The target is a HEAT repeat domain-containing protein from the sponge group Heteroscleromorpha, and the sequence used may be just one domain of it. The site lies across neighbouring helices and the loops that follow them, where charged side chains mix with hydrophobic ones. The binder is an antibody Fv.

Target sequence: MCDETISEYIERTYDPSPLRRRRALKELCPCHVRQDIPQIWQRIFQMLGDESGIVRDQALHALGDGSPSHMEAEIVEAAERLYNDPHPDVKKKARRMMNSYRKTGKWNVL

Starting design: VH: EVQLVESGGGLVQPGGSLRLSCAASGFTFSDSWMSWVRQAPGKGLEWVANIGIGSLLTYYLDSLKGRFTISRDNAKNSLYLQMNSLRAEDTAVYYCARAEGGGYYGFDPWGQGTLVTVSS VL: DIQMTQSPSSLSASVGDRVTITCRASQGIGRWLAWYQQKPGKAPKLLLYAASRLQSGVPSRFSGSGSGTDFTLTISSLQPEDFATYYCQQSLRGKVTFGQGTKVEIK

In silico complex, binder last:
């Protein structure tokens, strides 16, 4: 993890390469979970609409893995919106999150 | 073939109520977000309401909240819009649409619409 | 609420012309943008979603680009069946907003 500012991290999420956008998501989420930075979470929610399925998959993973409990409504909505995503990994992940939430109330089971 | 067929439109007086229905076929209705969209004569499209997969999540155009209620019956493959306290500005063709991902993947297909006229 | 502003409101074009329609969001919406075509007396038809993803059955002369706030629909070579009104639509969060429409007329 580098000493990038929040602004520098977010800039990497706009990279033209889907592999680099996915990598930025991986590096943002682990580094900042304890910090609960609103601008980062807002960017991750936007990235659920990325043109690349691998980026959408990583964005959903980041939300499912360790997002704060005060964002429950937004995370459940995100999973429900992606329930039929054309990318098979995104679809499977969203359905797993929704099935777990309906059954146990837990969304962070990825 | 995926089909959506709206019904329940008609002439109603201001302050009245109508319940619109949308019959769905050709897809797994219970797995899809659904939407109502309206279009006043000669005007553009105006989103009315969305309903999520489990009927847990509903969203409304702010000006309609409290007057309009979206609902679904998955056993009947049917979407509904209850419209109360109707006003002249609610006059429009009302379309039902499959709103995959709440619109993330666009609205497709659309029904042919049902006309609601609110007039004295 | 997120406002969607289309430009132009109308345009006149000939068959074979390249047509460009723009849509601007009042705040960033990522790529959560769809385009629709509507002919008089008919329901709207989805052309593109996620800013640039072509819907099945839509001709390849239709294309979309943009992310954030500025989006473009392009028809590379206008055909007689393309004279219609076009709408953009955002769906970033639970609420949805359409642009006011762009009417494409025969010159």
């Amino acid at each position: 993890m580098c000493d990038e500012t929040i602004s520098e991290y977010i800039e990497r999420t706009y990279d033209p390469s889907p592999l680099r956008r996915r990598r930025a998501l991986k590096e943002l989420c682990p580094c900042h979970v304890r910090q609960d930075i609103p601008q980062i979470w807002q960017r991750i929610f936007q990235m659920l609409g990325d043109e690349s399925g691998i980026v959408r998959d990583q964005a959903l993973h980041a939300l499912g893995d360790g997002s704060p409990s005060h964002m429950e409504a937004e995370i459940v909505e995100a999973a429900e919106r992606l329930y039929n995503d054309p990318h098979p990994d995104v679809k499977k992940k969203a359905r797993r999150m929704m099935n777990s939430y309906r059954k146990t109330g837990k969304w962070n089971v990825l | 073939e995926v089909q959506l067929v709206e019904s329940g439109g008609g002439l109603v007086q201001p302050g009245g109520s109508l319940r619109l229905s949308c019959a769905a076929s050709g897809f797994t209705f219970s797995d899809s977000w659904m939407s109502w969209v309206r279009q006043a004569p000669g005007k553009g499209l105006e989103w009315v309401a969305n309903i999520g997969i489990g009927s847990l999540l509903t969203y409304y155009l702010d000006s309609l909240k409290g007057r309009f209620t979206i609902s679904r019956d998955n056993a009947k493959n049917s979407l509904y819009l209850q419209m109360n306290s109707l006003r002249a500005e609610d006059t429009a063709v009302y379309y039902c649409a499959r709103a995959e991902g709440g619109g993330y993947y666009g609205f497709d297909p659309w029904g042919q619409g049902t006309l609601v006229t609110v007039s004295s | 609420d997120i406002q969607m502003t289309q430009s132009p409101s109308s345009l006149s074009a000939s068959v074979g012309d390249r047509v460009t329609i723009t849509c601007r969001a009042s705040q960033g919406i990522g790529r959560w943008l769809a385009w629709y075509q509507q002919k008089p007396g008919k329901a709207p038809k989805l052309l593109l979603y996620a800013a640039s993803r072509l819907q099945s059955g839509v001709p390849s002369r239709f294309s979309g680009s943009g992310s954030g706030t500025d989006f473009t629909l392009t028809i590379s070579s206008l055909q007689p069946e393309d004279f219609a009104t076009y709408y953009c639509q955002q769906s970033l969060r639970g609420k949805v907003t359409f642009g006011q429409g762009t009417k494409v007329e025969i010159k």

Numbering runs sequentially along each chain and follows no antibody scheme. Binder residues are marked heavy or light, and unmarked residues belong to the target. All structures and binding effects here come from computation, not measurement.

## Mutant 1: light L92I

Versus the starting design, light L92I is predicted to bind worse. Light L92, in CDR-L3, rests against Q46. Isoleucine loses that contact and only grazes R81, while the backbone hydrogen bond from light R93 to R81 disappears. Branching closer to the backbone probably leaves the side chain poorly shaped to reach Q46. The leucine stays.

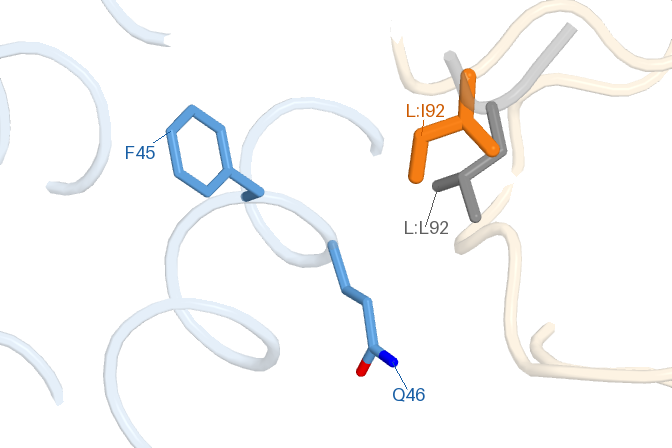
Light L92I near target F45 and Q46, with the old side chain gray, the new one orange and target residues blue. Throughout, dashed lines are the polar contacts of just the one model drawn; only those that persist from model to model count as bonds in the text.

## Mutant 2: heavy Y104D

The modelled interface after heavy Y104D is far less stable. Heavy Y104, in CDR-H3, hydrogen-bonds to R81 and lies against R81 and L82. The mutant has no reliable docked structure. Although aspartate could in principle pair with arginine, it probably cannot replace the ring's broad packing surface, and the tyrosine is kept.

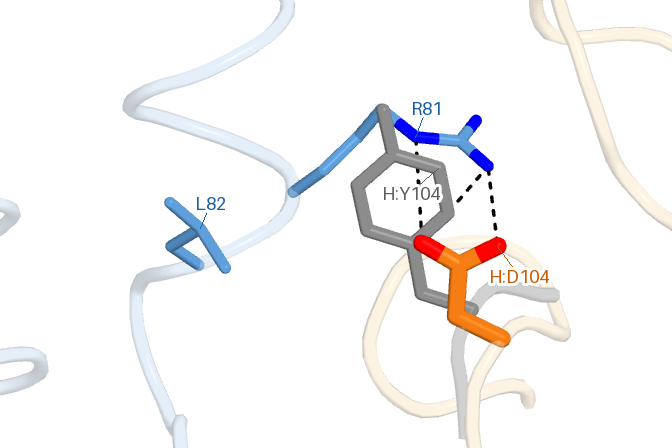
Heavy Y104D beside target R81 and L82.

## Mutant 3: heavy Y105F

With heavy Y105F in place, predicted binding is about the same as for the best design so far. This CDR-H3 tyrosine hydrogen-bonds to D85 and presses against D85 and P86. Phenylalanine gives up the bond but preserves the packing, which suggests that the hydroxyl adds little. The design is left unchanged.

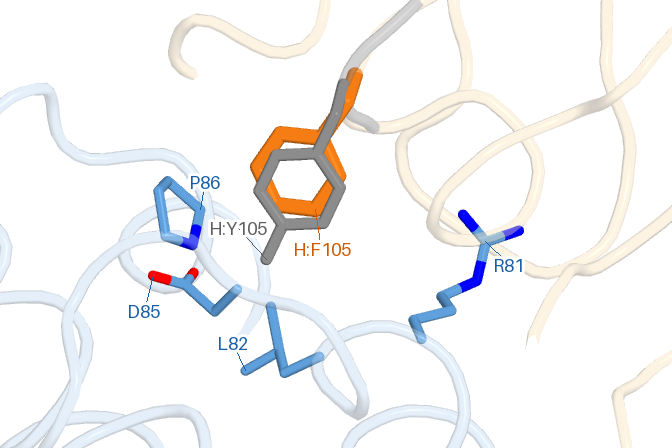
Heavy Y105F with target R81, L82, D85 and P86.

## Mutant 4: heavy G54N

Put simply, heavy G54N is expected to leave the binder sticking just as before. The CDR-H2 glycine has no lasting contact with the target, and asparagine merely brushes E80 and R102. A salt bridge appears between heavy D31 and R95, without evident benefit. There seems to be room for a side chain here, but this one is not adopted.

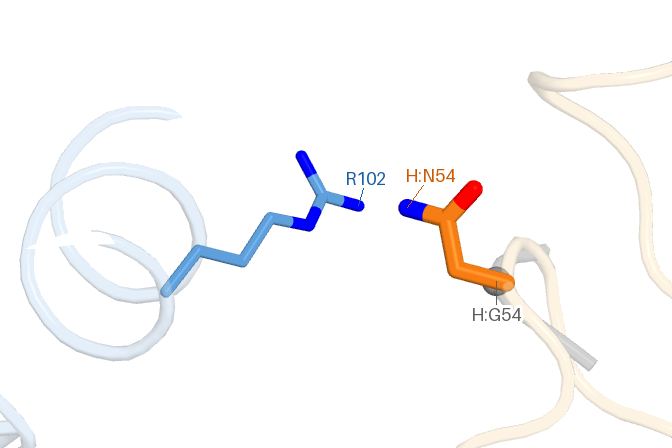
Heavy G54N near target R102.

## Mutant 5: light R31Y

Versus the best design so far, light R31Y is predicted to bind about equally well. The CDR-L1 arginine lies along D50 and E51 and forms a salt bridge with E51. Tyrosine instead leans on G49 and D50, and light L92 loses touch with Q46. The new packing may offset these losses, or the salt bridge may be worth little. Arginine remains.

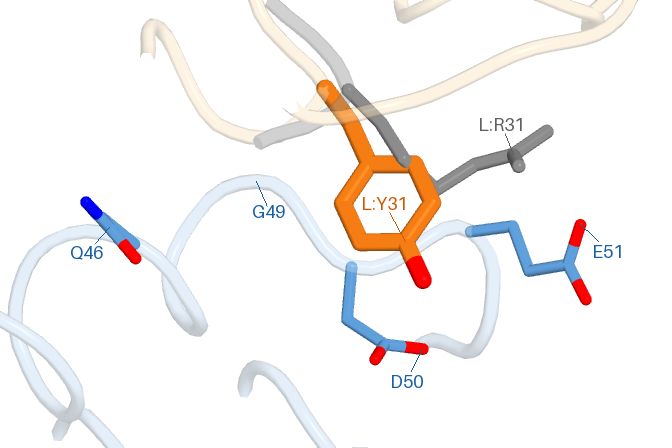
Light R31Y with target Q46, G49, D50 and E51.

## Mutant 6: heavy G52I/L57R

The interface after heavy G52I/L57R is computed to be much less stable. In CDR-H2, heavy G52 just reaches E80, while heavy L57 covers E77 and E80. Arginine might seem suited to those acids, yet no dependable binding arrangement emerges. Isoleucine may crowd the loop, although the two effects cannot be separated. Neither substitution is kept.

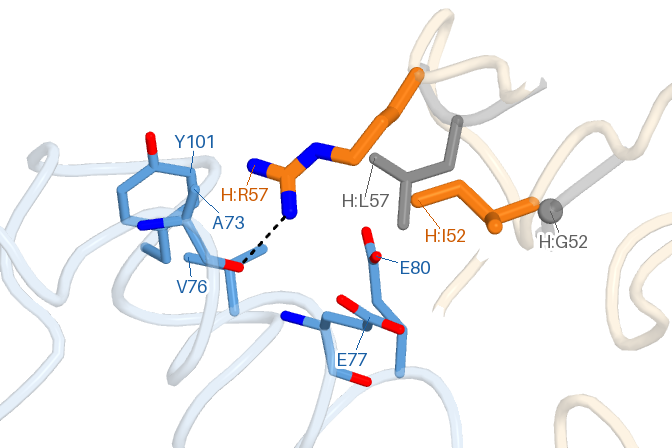
Heavy G52I/L57R near target V76, E77 and E80.

## Mutant 7: heavy Y59K/G101N

With heavy Y59K/G101N in place, predicted binding is far weaker than for the best design so far. Heavy Y59, in CDR-H2, touches and hydrogen-bonds to E77, and the backbone of heavy G101, in CDR-H3, bonds to R81. The mutant cannot be placed with confidence. Losing the ring or stiffening the glycine's loop could be responsible, and both substitutions are dropped.

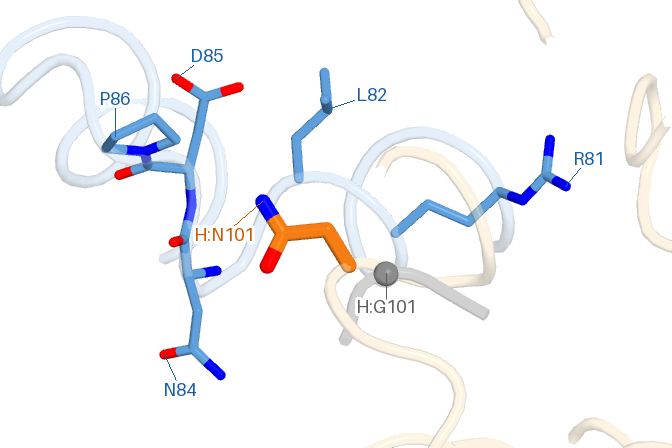
Heavy G101N with target R81, L82, N84, D85 and P86.

## Mutant 8: heavy G54E and light R53M

Heavy G54E with light R53M is predicted to make the binder stick far less tightly. Light R53, in CDR-L2, sits near the like-charged R56, so methionine might have relieved a repulsion. However, glutamate in place of the non-contacting heavy G54 could create another with E80. Without a trustworthy structure the cause stays open, and the pair is set aside.

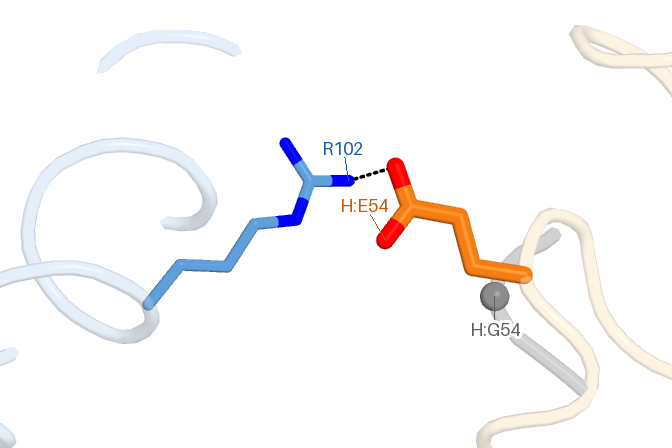
Heavy G54E near target R102.

## Mutant 9: light L92F

Versus the best design so far, light L92F is predicted to bind better. Where leucine meets only Q46, phenylalanine spreads across Q42, F45 and Q46. Together with the isoleucine result, this suggests that reach and shape matter more than hydrophobicity alone, with a flat ring covering this helix well. Light L92F is carried forward.

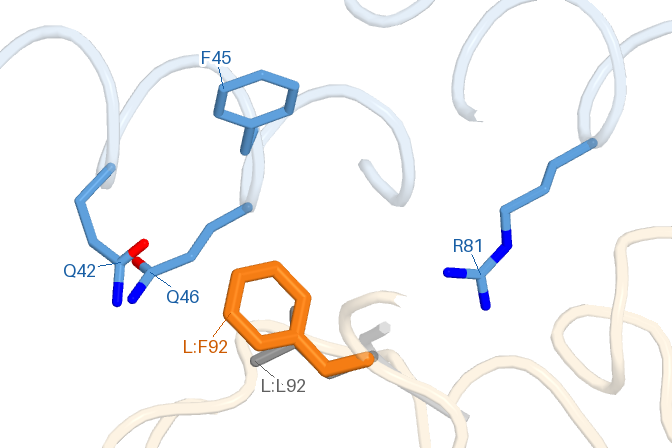
Light L92F with target Q42, F45, Q46 and R81.

## Mutant 10: heavy Y105F and light W32I

The modelled interface after heavy Y105F with light W32I is more stable. Heavy F105 loses the hydrogen bond to D85 but adds R56 to its contacts with D85 and P86. In CDR-L1, light W32 bonds to the Q46 backbone and touches L48, G49 and R81, whereas the smaller isoleucine rests on Q46 and G49.

The neighbours also adjust. Heavy Y104 gains L48, light A50 takes over from light R31 against E51, and light R53 no longer sits close to R56. Heavy D31 trades its bond to N84 for a salt bridge with R95. Removing the bulky tryptophan may let the surfaces settle together. Heavy Y105F was neutral earlier, which points toward light W32I, but the latter is not tested alone. Both are carried forward.

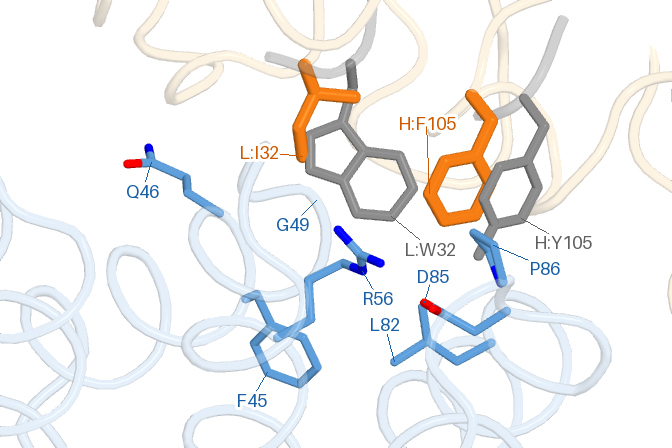
Heavy Y105F and light W32I with target Q46, G49, R56, D85 and P86.

## Mutant 11: heavy I53G and light G94S

With heavy I53G and light G94S in place, computed binding is much weaker than for the best design so far. Heavy I53, in CDR-H2, lies against E80 and Y83 and bonds to E80 through its backbone, but glycine scarcely meets E80. In CDR-L3, light S94 keeps the backbone bond to E77 and adds a side-chain bond, while heavy Y59 loses its own. The lost isoleucine packing is a plausible cause, and neither substitution stays.

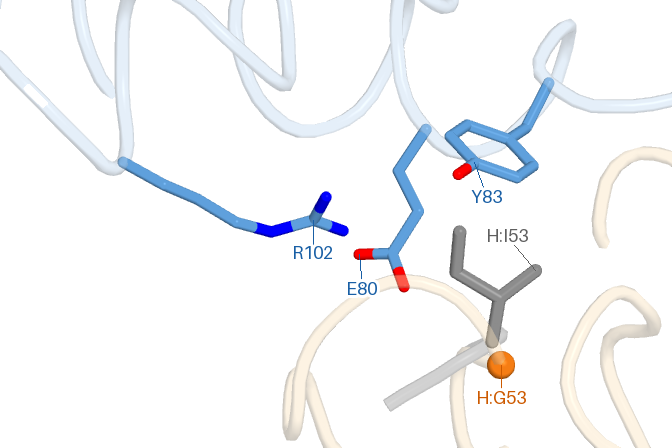
Heavy I53G near target E80, Y83 and R102.

## Mutant 12: heavy I53G and light R53S

Heavy I53G with light R53S is expected to loosen the binder's grip greatly. Heavy G53 lets go of E80 and Y83, and light S53 lacks the arginine's contact with E51. The binder shifts, separating heavy L57 from E80 and breaking the bonds of heavy Y59 to E77 and heavy G101 to R81. Heavy I53G is common to this mutant and the previous one, which implicates it without isolating it. The pair is discarded.

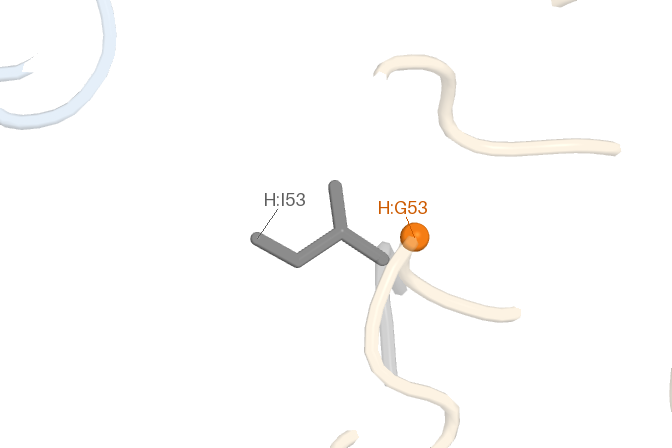
Heavy I53G, with the old binder laid onto the new pose and no target residue near enough to draw.

## Mutant 13: heavy W33H/L57H

Versus the best design so far, heavy W33H/L57H is predicted to bind about as well. In CDR-H1, heavy H33 retains the tryptophan's packing against E80 and R81 but not its bond to the E80 backbone. Heavy H57 keeps the leucine's contacts, adds V76 and hydrogen-bonds to E80, while the light F92 backbone gains a bond to R81. Gains and losses may cancel, and the histidines are not adopted.

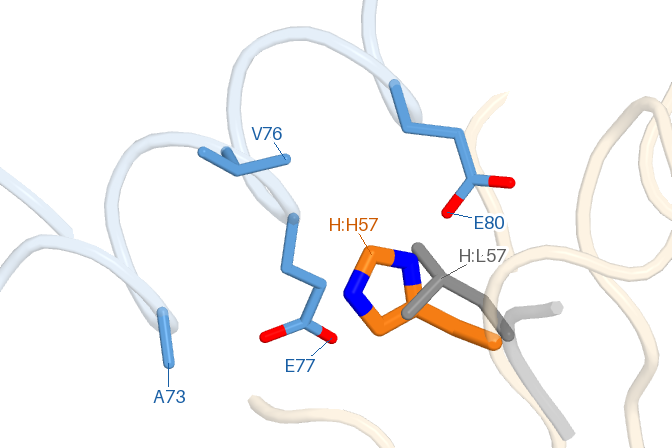
Heavy L57H with target A73, V76, E77 and E80.

## Mutant 14: heavy G101L

The interface after heavy G101L is predicted to be far less stable. The glycine's backbone bonds to R81, and with leucine there is no credible docked structure. In the present arrangement, CDR-H3 may lack the room or flexibility for a large side chain at this point. The glycine is retained.

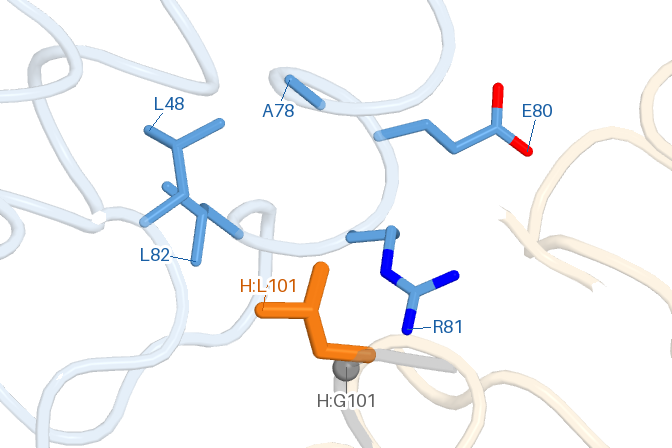
The heavy G101L mutant laid onto the earlier design's pose, with target L48, A78, E80, R81 and L82.

## Mutant 15: heavy L57N and light G30N

With heavy L57N and light G30N in place, predicted binding is far weaker than for the best design so far. The binder docks differently. Heavy N57 abandons the leucine's contacts with E77 and E80. Light G30, in CDR-L1, skims R43 and Q46, but its replacement ends up grazing the target's Y101 and G105. Either lost packing or crowding near Q46 could displace the binder, and neither substitution is kept.

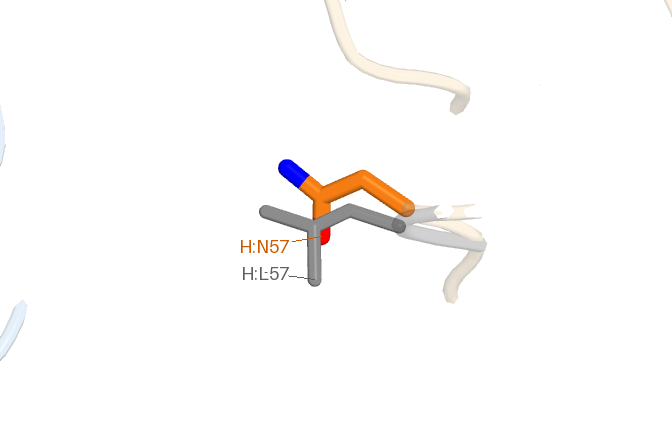
Heavy L57N, with the old binder laid onto the new pose and no target residue within drawing range.

## Mutant 16: light S91T/R93G

Light S91T/R93G is predicted to make the binder stick much less tightly. In CDR-L3, light T91 preserves the serine's backbone bond to R81, and light G93 forms one too, but the arginine's contact with F45 is gone. Heavy Y59, heavy E100 and heavy Y104 also lose packing against E77, N84 and L82, respectively. Backbone bonds apparently cannot make up for this wider loosening, so the pair is dropped.

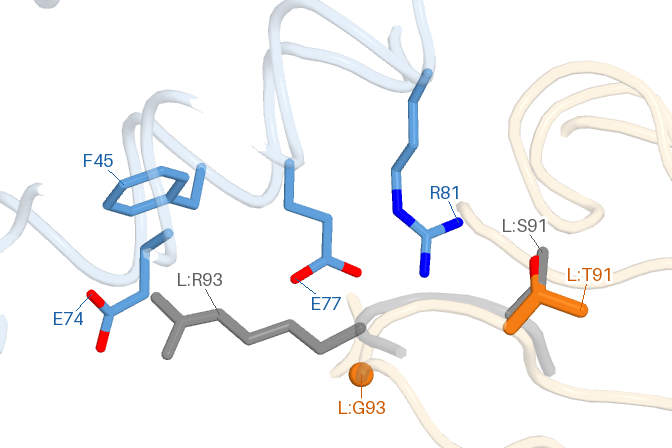
Light S91T/R93G with target F45, E74, E77 and R81.

## Mutant 17: heavy G102W/Y104Q

Versus the best design so far, heavy G102W/Y104Q is predicted to bind far worse. In CDR-H3, heavy G102 only grazes R81, whereas tryptophan covers E77, E80 and R81 and bonds to the E77 backbone. Heavy Q104 bonds to R81 and the L48 backbone, but gives up the tyrosine's packing against L48, G49 and L82.

Heavy W33 gains Y83 and N84 but loses its bond to E80, heavy L57 leaves E80, and heavy D31 switches from R95 to N84. As with aspartate, a polar replacement for the tyrosine ring may be costly, though the new tryptophan could also disturb its neighbours. Neither is retained.

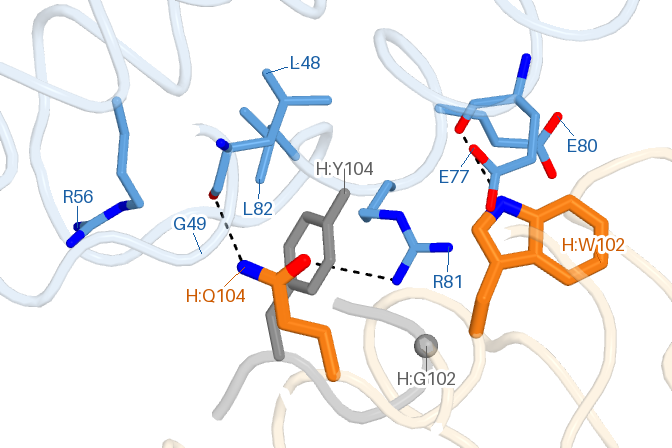
Heavy G102W/Y104Q with target L48, G49, E77, E80, R81 and L82.

## Mutant 18: heavy G54L/G101L

The modelled interface after heavy G54L/G101L is more stable. Heavy G54 hardly meets E80, but leucine reaches Y83 and M98 and bonds to E80 through its backbone. Neighbouring heavy S55 also gains backbone and side-chain bonds to E80. Heavy L101 exchanges the glycine's bond to R81 for packing against R56, L82 and D85. Heavy D31 moves from R95 to N84, while heavy Y59 and heavy E100 lose their bonds to E77 and N84, respectively.

Heavy G101L alone was strongly unfavorable in this same background, so its effect depends on heavy G54L. Perhaps the new CDR-H2 contacts seat the binder in a way that accommodates heavy L101. Heavy G54L is not tested alone, and both substitutions are kept.

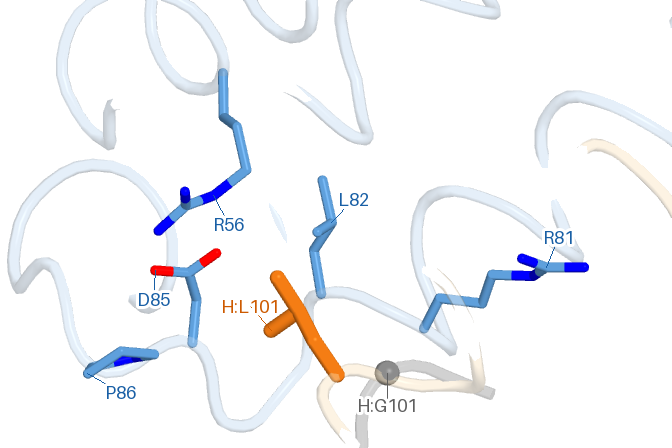
Heavy G101L with target R56, R81, L82, D85 and P86.

## The final design

The best design overall combines heavy G54L/G101L/Y105F with light W32I/L92F. It is predicted to bind far better than the starting design, and its interface is modelled with confidence.

Final design: VH: EVQLVESGGGLVQPGGSLRLSCAASGFTFSDSWMSWVRQAPGKGLEWVANIGILSLLTYYLDSLKGRFTISRDNAKNSLYLQMNSLRAEDTAVYYCARAELGGYFGFDPWGQGTLVTVSS VL: DIQMTQSPSSLSASVGDRVTITCRASQGIGRILAWYQQKPGKAPKLLLYAASRLQSGVPSRFSGSGSGTDFTLTISSLQPEDFATYYCQQSFRGKVTFGQGTKVEIK

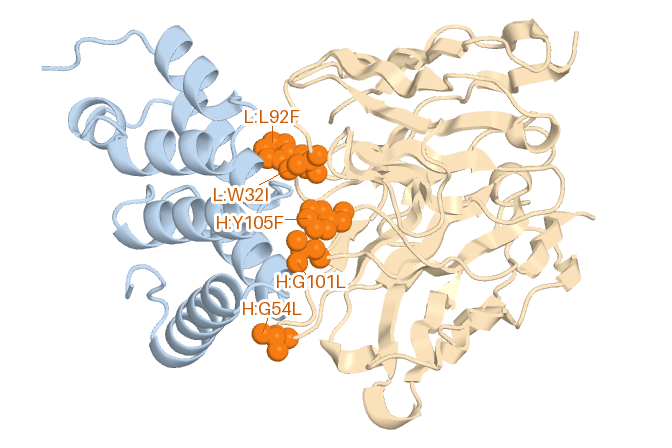
The whole final complex, with the target pale blue, the binder pale orange and side chains that differ from the start as orange spheres.

## What this target wants

The predictions favor a binder that wraps the helix from E77 to Y83 in hydrophobic and aromatic side chains, even though much of that helix is charged. Heavy W33, heavy I53 and heavy L57 provide this cover, and histidines are tolerated together at heavy 33 and 57. Hydrogen bonds to E77, E80 and R81 come largely from the binder's backbone.

They also favor an aromatic ring at heavy 104, spanning L48, G49, R81 and L82, and phenylalanine at light 92 against Q42, F45 and Q46. Isoleucine at light 32 is favored alongside phenylalanine at heavy 105, which ends up against D50 and E51. Leucine at heavy 101 is favored only in company with leucine at heavy 54, which reaches Y83 and M98.

The predictions argue against aspartate at heavy 104, isoleucine at light 92 and leucine at heavy 101 on its own. Less certainly, because these changes came in pairs, they discourage stripping the side chains from heavy 53 or light 93 and adding bulk at heavy 52 or 102. No mutant that introduces a charge improves predicted binding, so close packing appears a better guide on this surface than charge matching.